The target is the Protein SirB1 N-terminal domain-containing protein from Nitrospirota.

Target sequence: MLSRYLFIDQGFRGNTKNYYEVENSYLNRVIDRRTGIPISLSILYLLVGRRLGLPLYGIGMPGHFLVKFDSERYKVFVDCFNAGALLTEKDCARFLMQAGYGFEEKYLQKSSTPAILTRSLKNLIAVYNKLNESVKASRFSRFIEILDGAKKGECGTGA

Starting minibinder sequence: MDDLEFLFNSLAPYRFDPSRRQARLDRYEDERFGGASPAERRAFRRLIDDILRAMDRIDRLADRIRRR

Computed backbone of the complex, before any changes:
């Protein structure tokens, strides 16, 4: 099973000791060090699972990031930061209520690939700001704007 | 289908051909990021390159699971 292999056999786990290390956000460093944050571990899980043909989707809850296994027979959430702990929708709602967000079904919607990448970039910005690397943080903020502007930049077309 | 979806999902098919992968990334940057400074392009390339360099390692993880 994918979760047993990654979180038990290979030892991937959340970096609770050094959560704000920049390396937690880079996939090669996550693979080297076997530690990451919710979104980087979830991206790893998604990429491996996609190669296995598994029906996996990213779930960007406020305050956390999960992977949803969504097949005809089974619908379950995987918390990659907590060693692949399996969560029900009720568990997710409980987390949201305890964190102060209340429950809304939109918080459990499947994330698009662009949304996952944008959220990864936003987390990296927060890490660099925490480390007082504001110039680097500003560069990634500009990238999000440029990527959004390029999508909106149809004004540069010949039409 | 956003530009980010292009980068994340479409570059993976070239994981065994680094020169084609780099050429496709260069075209994407020229088409979409023409207004970005050199420093901004380098920072973005580092993030994307990290993901792409990890693809072979991710393939090996998936292959180990299949062989079990």
């Amino acid at each position: 099973m994918l979760s047993r292999y990654l979180f038990i056999d290979q030892g991937f786990r959340g970096n609770t000791k050094n959560y704000y290390e920049v390396e937690n956000s880079y996939l090669n460093r996550v693979i080297d060090r076997r530690t990451g944050i919710p979104i980087s571990l979830s991206i790893l899980y998604l990429l491996v699972g996609r190669r296995l043909g598994l029906p996996l989707y990213g779930i960007g809850m406020p305050g956390h990031f999960l992977v949803k296994f969504d097949s005809e027979r089974y619908k379950v959430f995987v918390d990659c930061f907590n060693a692949g702990a399996l969560l029900t929708e009720k568990d997710c709602a409980r987390f949201l209520m305890q964190a102060g967000y209340g429950f809304e079904e939109k918080y459990l919607q499947k994330s698009s690939t662009p949304a996952i990448l944008t959220r990864s970039l936003k987390n990296l910005i927060a890490v660099y700001n925490k480390l007082n690397e504001s110039v680097k943080a500003s560069r990634f903020s500009r990238f999000i704007e440029i990527l959004d502007g390029a999508k909106k930049g149809e004004c540069g077309t010949g039409a | 289908m956003d530009d980010l979806e292009f980068l994340f999902n479409s570059l993976a098919p070239y994981r065994f051909d680094p020169s084609r992968r780099q050429a496709r990334l260069d075209r994407y940057e020229d088409e979409r990021f023409g207004g970005a400074s050199p420093a901004e392009r380098r920072a973005f390339r580092r993030l994307i390159d990290d993901i792409l360099r990890a693809m072979d390692r991710i393939d090996r993880l998936a292959d180990r699971i299949r062989r079990r």

Every structure and binding effect described here is predicted by computer, not measured.

After mutating alanine 39 to tyrosine and arginine 57 to histidine, the binder is predicted to bind far more loosely. Its Ala39 has no steady partner, whereas Arg57 hydrogen-bonds to target Asn28, lies against Ile31 and forms a salt bridge with Asp32. Histidine is shorter and mostly uncharged, and tyrosine adds considerable bulk. The mutant cannot be placed reliably on the target, so either change could be responsible. The starting design remains the current lead.

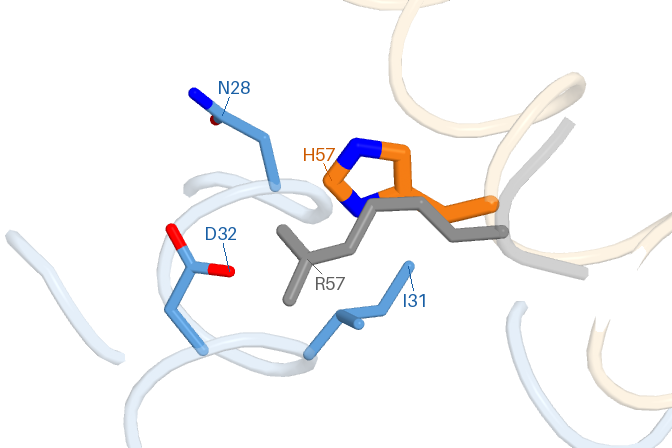
Arginine 57 to histidine beside target Asn28, Ile31 and Asp32, with the old side chain gray, the new one orange and target residues blue. Only one of the repeated predictions is pictured each time, with dashes for its possible hydrogen bonds; a bond that most other predictions lack is treated as absent in the text.

The predicted effect of alanine 36 to tryptophan on binding is neutral. In a binder loop, Ala36 only grazes target Ile146, while the large indole ring reaches Arg142, Phe143 and Ile146. Binder Leu47 also gains contact with target Phe143. The added contact brings no clear benefit, and the mutation is set aside.

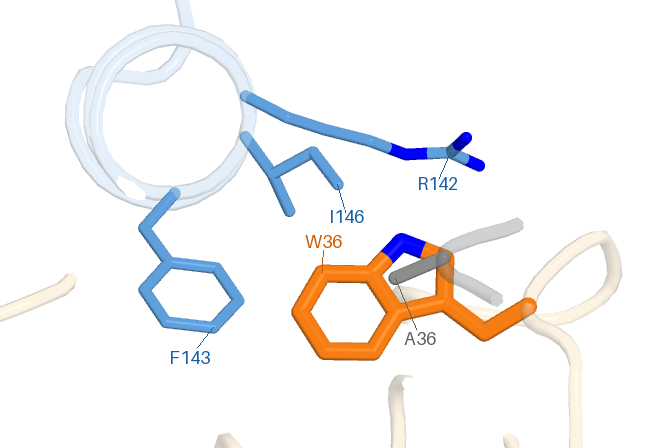
Alanine 36 to tryptophan, with target Arg142, Phe143 and Ile146.

Under the mutations leucine 4 to asparagine, phenylalanine 33 to glutamine and glutamate 40 to tryptophan, predicted affinity goes down sharply. In the current lead, Leu4 and Phe33 cover target Leu147, Phe33 also meets Ile146, and Glu40 pairs with target Arg142. Making the hydrophobic residues polar while removing the acid plausibly undermines this end of the interface. No dependable bound structure emerges to separate those effects, and the design is dropped.

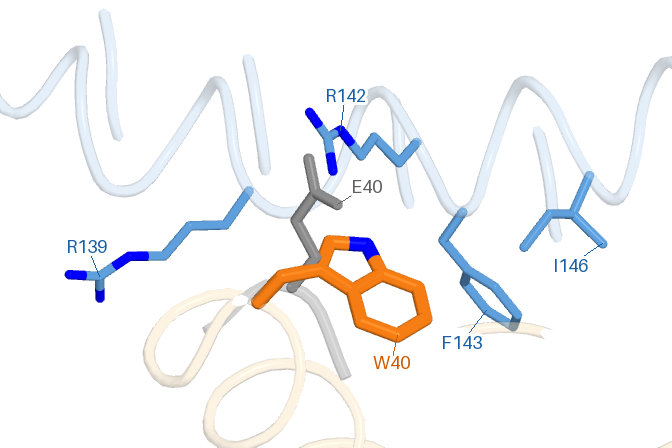
Glutamate 40 to tryptophan, with target Arg139, Arg142, Phe143 and Ile146.

For alanine 54 to tyrosine with alanine 62 to arginine, the prediction is a large setback. Both alanines face the target from the binder's third helix, Ala54 against target Leu27 and Ala62 against Arg51 and Leu52. An alanine already in contact often leaves little room to grow, and the new arginine could also repel target Arg51. These are inferences, since the mutant's placement is uncertain. Both alanines stay.

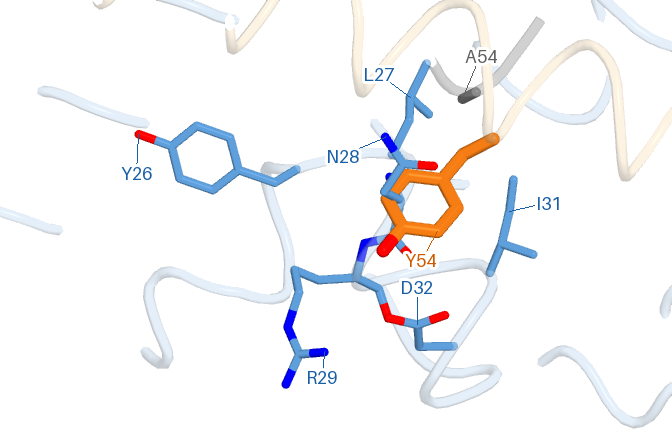
Alanine 54 to tyrosine, laid onto the earlier design's pose, near target Tyr26, Leu27, Asn28 and Ile31.

With leucine 47 to valine and aspartate 50 to tryptophan, modelled binding weakens greatly. Binder Leu47 rests on target Tyr26, and Asp50 makes a backbone hydrogen bond to target Asn28. Valine has less reach and suits a helix less well, while tryptophan may crowd the spot where the chains approach closely. The mutant yields no trustworthy complex in which to check either idea, and neither mutation is kept.

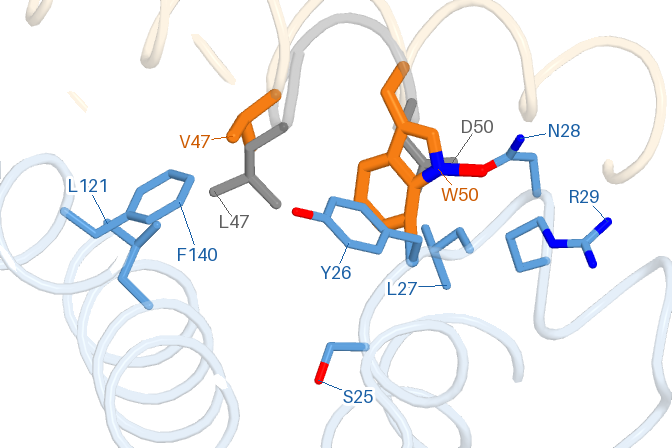
Aspartate 50 to tryptophan and leucine 47 to valine, with target Tyr26, Asn28, Leu121 and Phe140.

Applied together, glutamate 40 to threonine, arginine 41 to glutamine and leucine 61 to arginine are predicted to be highly detrimental to binding. Threonine cannot reproduce the salt bridge from binder Glu40 to target Arg142, while binder Arg41 has no steady contact to lose. Binder Leu61 sits against target Tyr5 and Val48, where burying a charge would probably be costly. The bound arrangement is unresolved and the blame cannot be divided. The current lead stands.

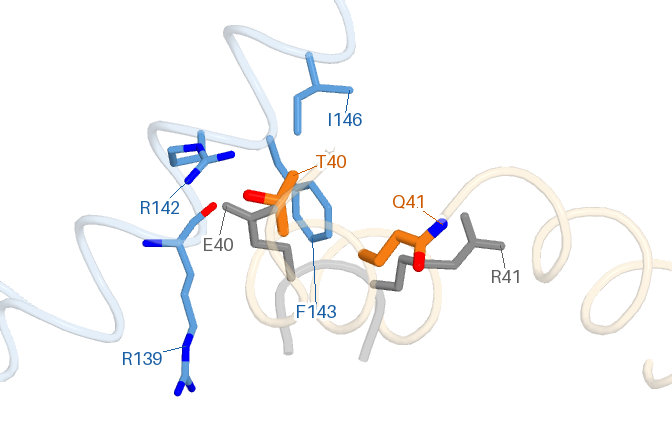
Glutamate 40 to threonine and arginine 41 to glutamine, laid onto the earlier design's pose, near target Arg139, Arg142, Phe143 and Ile146.

After glutamate 40 to aspartate and arginine 57 to valine, the binder is expected to bind about as before. Its Asp40 forms salt bridges with target Arg139 as well as Arg142. Its Val57 still touches target Ile31 but gives up the polar links to Asn28 and Asp32. Those links may be dispensable, or a gain at one position may offset a loss at the other. This design is not carried forward.

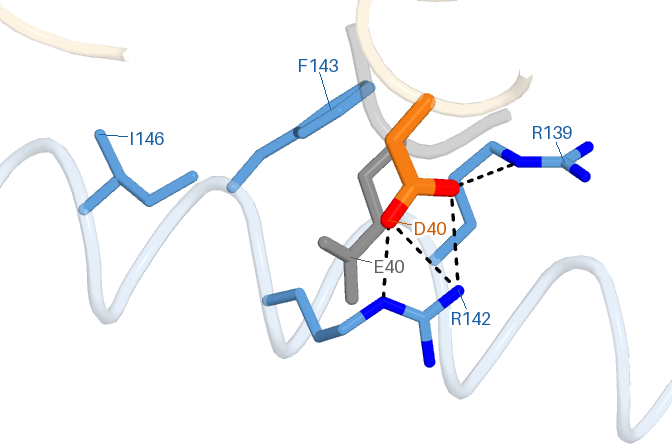
Glutamate 40 to aspartate, with target Arg139, Arg142, Phe143 and Ile146.

The computed effect of leucine 47 to tyrosine on binding is favorable. Where binder Leu47 touches target Tyr26, Tyr47 extends to Leu121, Phe140 and Phe143 and hydrogen-bonds to Ser120. Tyrosine seems well matched to this site, offering a ring to the hydrophobic side chains and a hydroxyl to the serine among them. Because the mutation is made alone, the gain can be assigned to it. This design becomes the current lead.

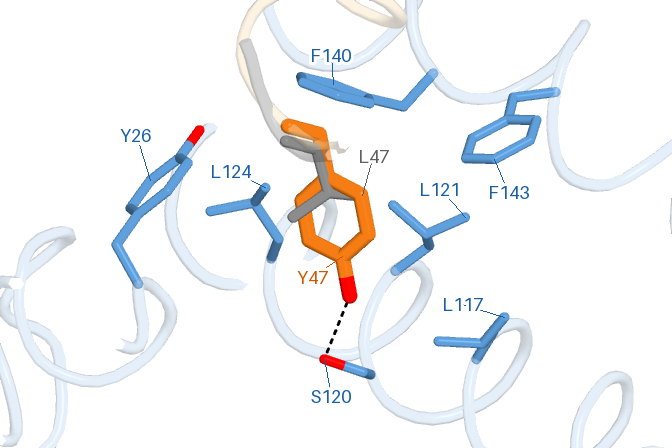
Leucine 47 to tyrosine, with target Tyr26, Ser120, Leu121, Phe140 and Phe143.

Under arginine 66 to phenylalanine, expected affinity goes down. Near the end of the third helix, binder Arg66 donates a hydrogen bond to the backbone of target Arg51. Phenylalanine leans on target Leu52 instead, and its side chain cannot make that bond. The exchange appears unfavorable even with new contacts elsewhere, such as binder Leu4 against target Pro114, so Arg66 stays.

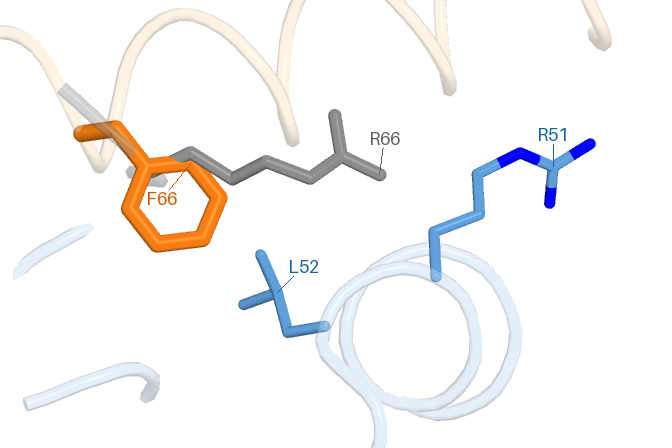
Arginine 66 to phenylalanine, with target Arg51 and Leu52.

Phenylalanine 33 to histidine, arginine 57 to isoleucine and isoleucine 65 to valine add up to a major predicted setback. In the current lead, Phe33 touches target Ile146, Ile65 lies against target Tyr5 and Leu52, and Arg57 bonds to target Asn28 and Asp32. Since the earlier design with Val57 holds steady, poorer hydrophobic packing at positions 33 and 65 is a reasonable suspect. With no reliable model of the complex, that remains a guess. The design is discarded.

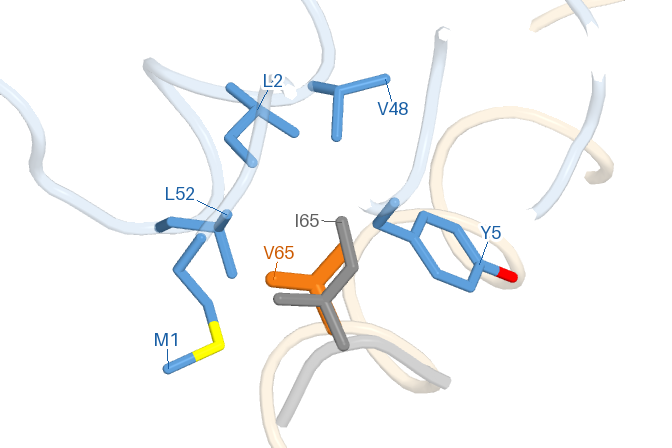
Isoleucine 65 to valine, with target Leu2, Tyr5, Val48 and Leu52.

With isoleucine 58 to valine, predicted binding holds steady. Shorter by one carbon, binder Val58 loses target Leu44 but keeps the target's Leu47, Val48 and Arg51. This patch apparently accepts either branched hydrophobic residue. The current lead retains Ile58.

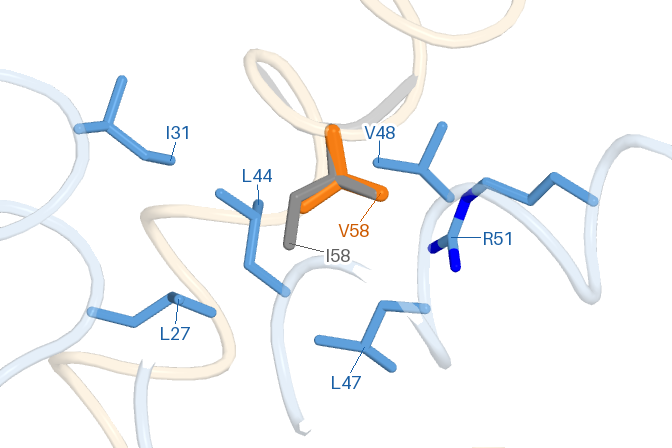
Isoleucine 58 to valine, with target Leu44, Leu47, Val48 and Arg51.

Applied to this binder, aspartate 3 to asparagine and arginine 32 to tyrosine are predicted to be beneficial. In the first helix, Asp3 has no steady contact, but Asn3 settles against target Ala150. In the second, Arg32 skims target Ile146 and Ala150, and Tyr32 only skims Ile146. Removing charges beside a hydrophobic surface may help, though such light contacts do not really explain the gain. Both mutations enter the current lead.

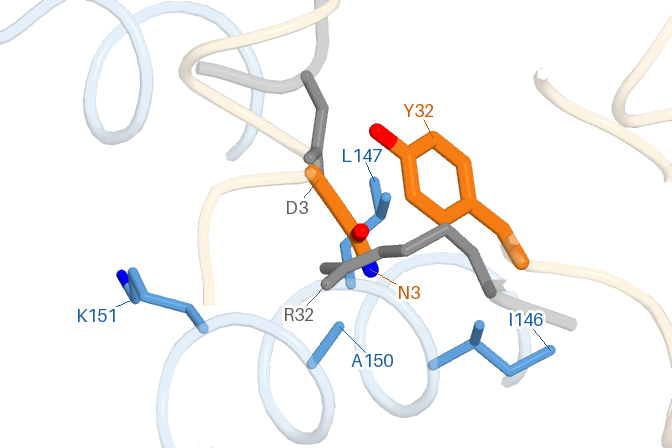
Aspartate 3 to asparagine and arginine 32 to tyrosine, with target Ile146, Leu147, Ala150 and Lys151.

After tyrosine 14 to proline, aspartate 50 to serine and isoleucine 58 to valine, the binder is predicted to bind more tightly. Its loop position 14 only brushes target Arg51 before and after, though proline may stiffen the loop. Like the aspartate, binder Ser50 touches target Tyr26 and hydrogen-bonds to the Leu27 backbone, but it now holds Asn28 only backbone to backbone. Nearby, binder Arg46 gains target Tyr26, while Arg57 loses its bonds to target Asn28 and approaches the like-charged Arg34. Binder Val58 again gives up target Leu44, and its neutral result alone suggests that the gain involves the other mutations. All three are carried forward.

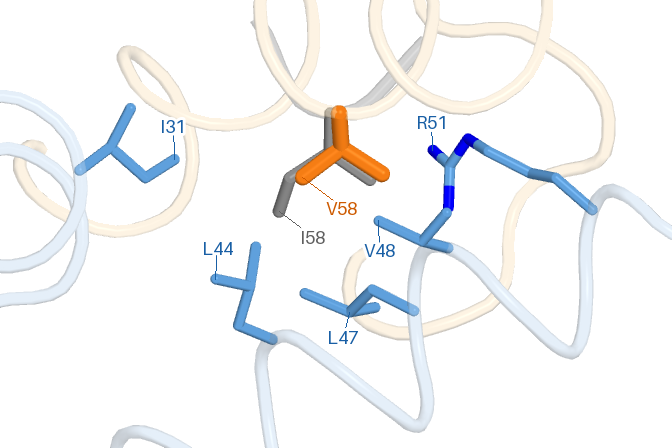
Isoleucine 58 to valine, with target Ile31, Leu44, Leu47, Val48 and Arg51.

The modelled effect of phenylalanine 16 to arginine, alanine 43 to arginine and tyrosine 47 to phenylalanine is strongly detrimental. Binder position 16 has no steady partner in either form. Ala43 fits against target Arg139 and Phe140, whereas Arg43 loses Phe140 and puts a positive charge beside Arg139. Lacking the hydroxyl, binder Phe47 forfeits the hydrogen bond to target Ser120, and it also leaves Tyr26, Leu117 and Leu124 while picking up Phe140. Repulsion and the missing bond are both plausible causes, but neither is tested alone. The current lead is unchanged.

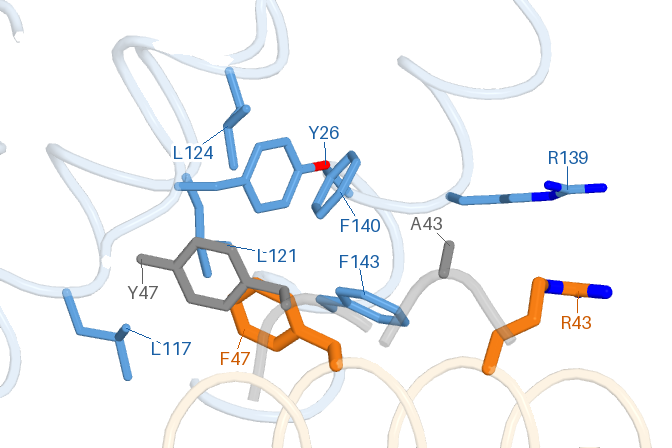
Tyrosine 47 to phenylalanine and alanine 43 to arginine, with target Tyr26, Leu121, Arg139, Phe140 and Phe143.

Under alanine 39 to glycine, glutamate 40 to aspartate, isoleucine 48 to leucine and leucine 61 to phenylalanine, predicted affinity goes up. Binder Phe61 keeps the leucine's contacts with target Tyr5, Gln10 and Val48 and adds Phe12, Ile31 and Leu44, suggesting that the ring fills a hydrophobic pocket more completely. Binder Asp40 forms salt bridges with target Arg139 and Arg142, which Glu40 merely touches in the current lead. Binder position 39 still grazes target Arg139, and position 48 still meets Phe143, although binder Tyr47 loses that same partner. Phe61 and Asp40 offer the clearest explanations, but the credit belongs to the set, and all four are kept.

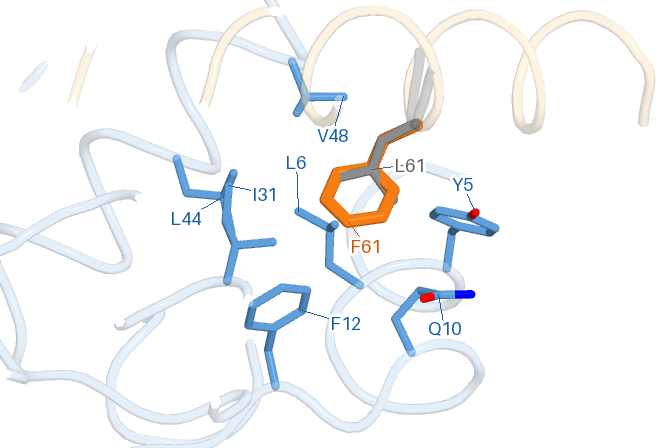
Leucine 61 to phenylalanine, with target Tyr5, Gln10, Phe12, Ile31, Leu44 and Val48.

With serine 50 to arginine, computed binding weakens sharply. Binder Arg50 hydrogen-bonds to target Tyr26 and lies along Tyr26 and Asn28, but the serine's bonds to the backbone of Leu27 and Asn28 disappear. The binder also loses the contacts of Ala43 with target Phe140, Arg46 with Tyr26, and Ala12 with Arg51. The long side chain probably disturbs a close fit that a small polar residue allows, so Ser50 stays.

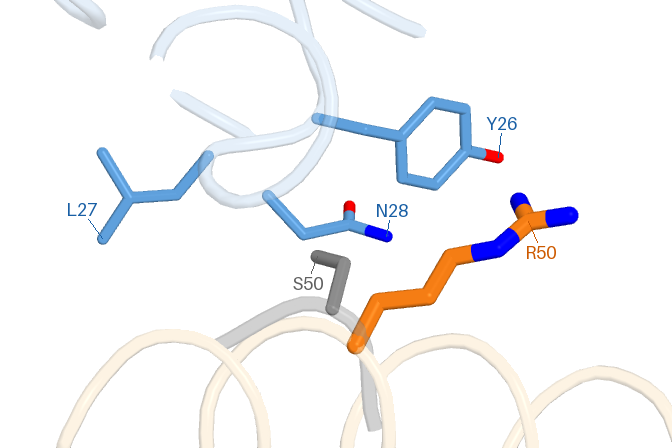
Serine 50 to arginine, with target Tyr26, Leu27 and Asn28.

The best design overall is the current lead, which carries Asn3, Pro14, Tyr32, Gly39, Asp40, Tyr47, Leu48, Ser50, Val58 and Phe61. It is predicted to bind far better than the starting design, and its interface is modelled with confidence.

Final sequence: MDNLEFLFNSLAPPRFDPSRRQARLDRYEDEYFGGASPGDRRAFRRYLDSILRAMDRVDRFADRIRRR

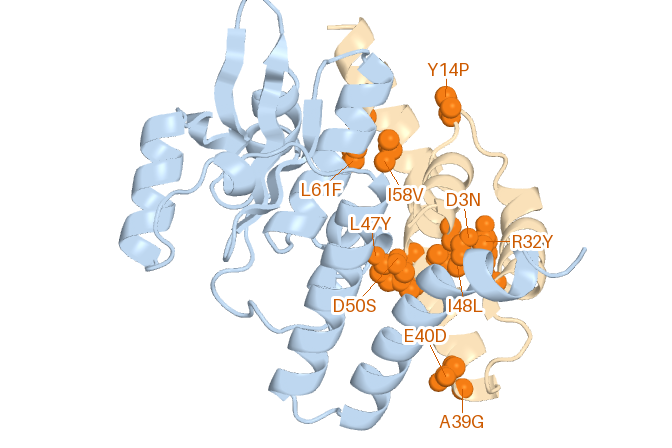
The whole final complex, with the target pale blue, the binder pale orange and side chains that differ from the start as orange spheres.

The predictions favor a binder whose third helix carries most of the interface, with aromatic residues at two sites. The clearest preference is tyrosine at position 47, which lies against target Tyr26, Leu121 and Leu124 and hydrogen-bonds to Ser120. Phenylalanine at 61, supported only in combination, fills the pocket around target Tyr5, Phe12 and Val48. Isoleucine or valine at 58 and isoleucine at 65 extend that hydrophobic face, while binder Leu4, Phe33, Phe44 and Leu48 cover the target patch formed by Phe143, Ile146 and Leu147.

Among the polar positions, the predictions favor an acid at 40 facing target Arg139 and Arg142, a small hydrogen-bonding residue such as serine at 50, and arginine at 66 reaching the backbone of target Arg51. Single mutations argue against arginine at 50 and phenylalanine at 66. Less certainly, because the evidence comes from combined mutations, the predictions favor keeping alanine at 43, 54 and 62, and avoiding polar residues on the hydrophobic patches or new positive charges directly against the target's arginines.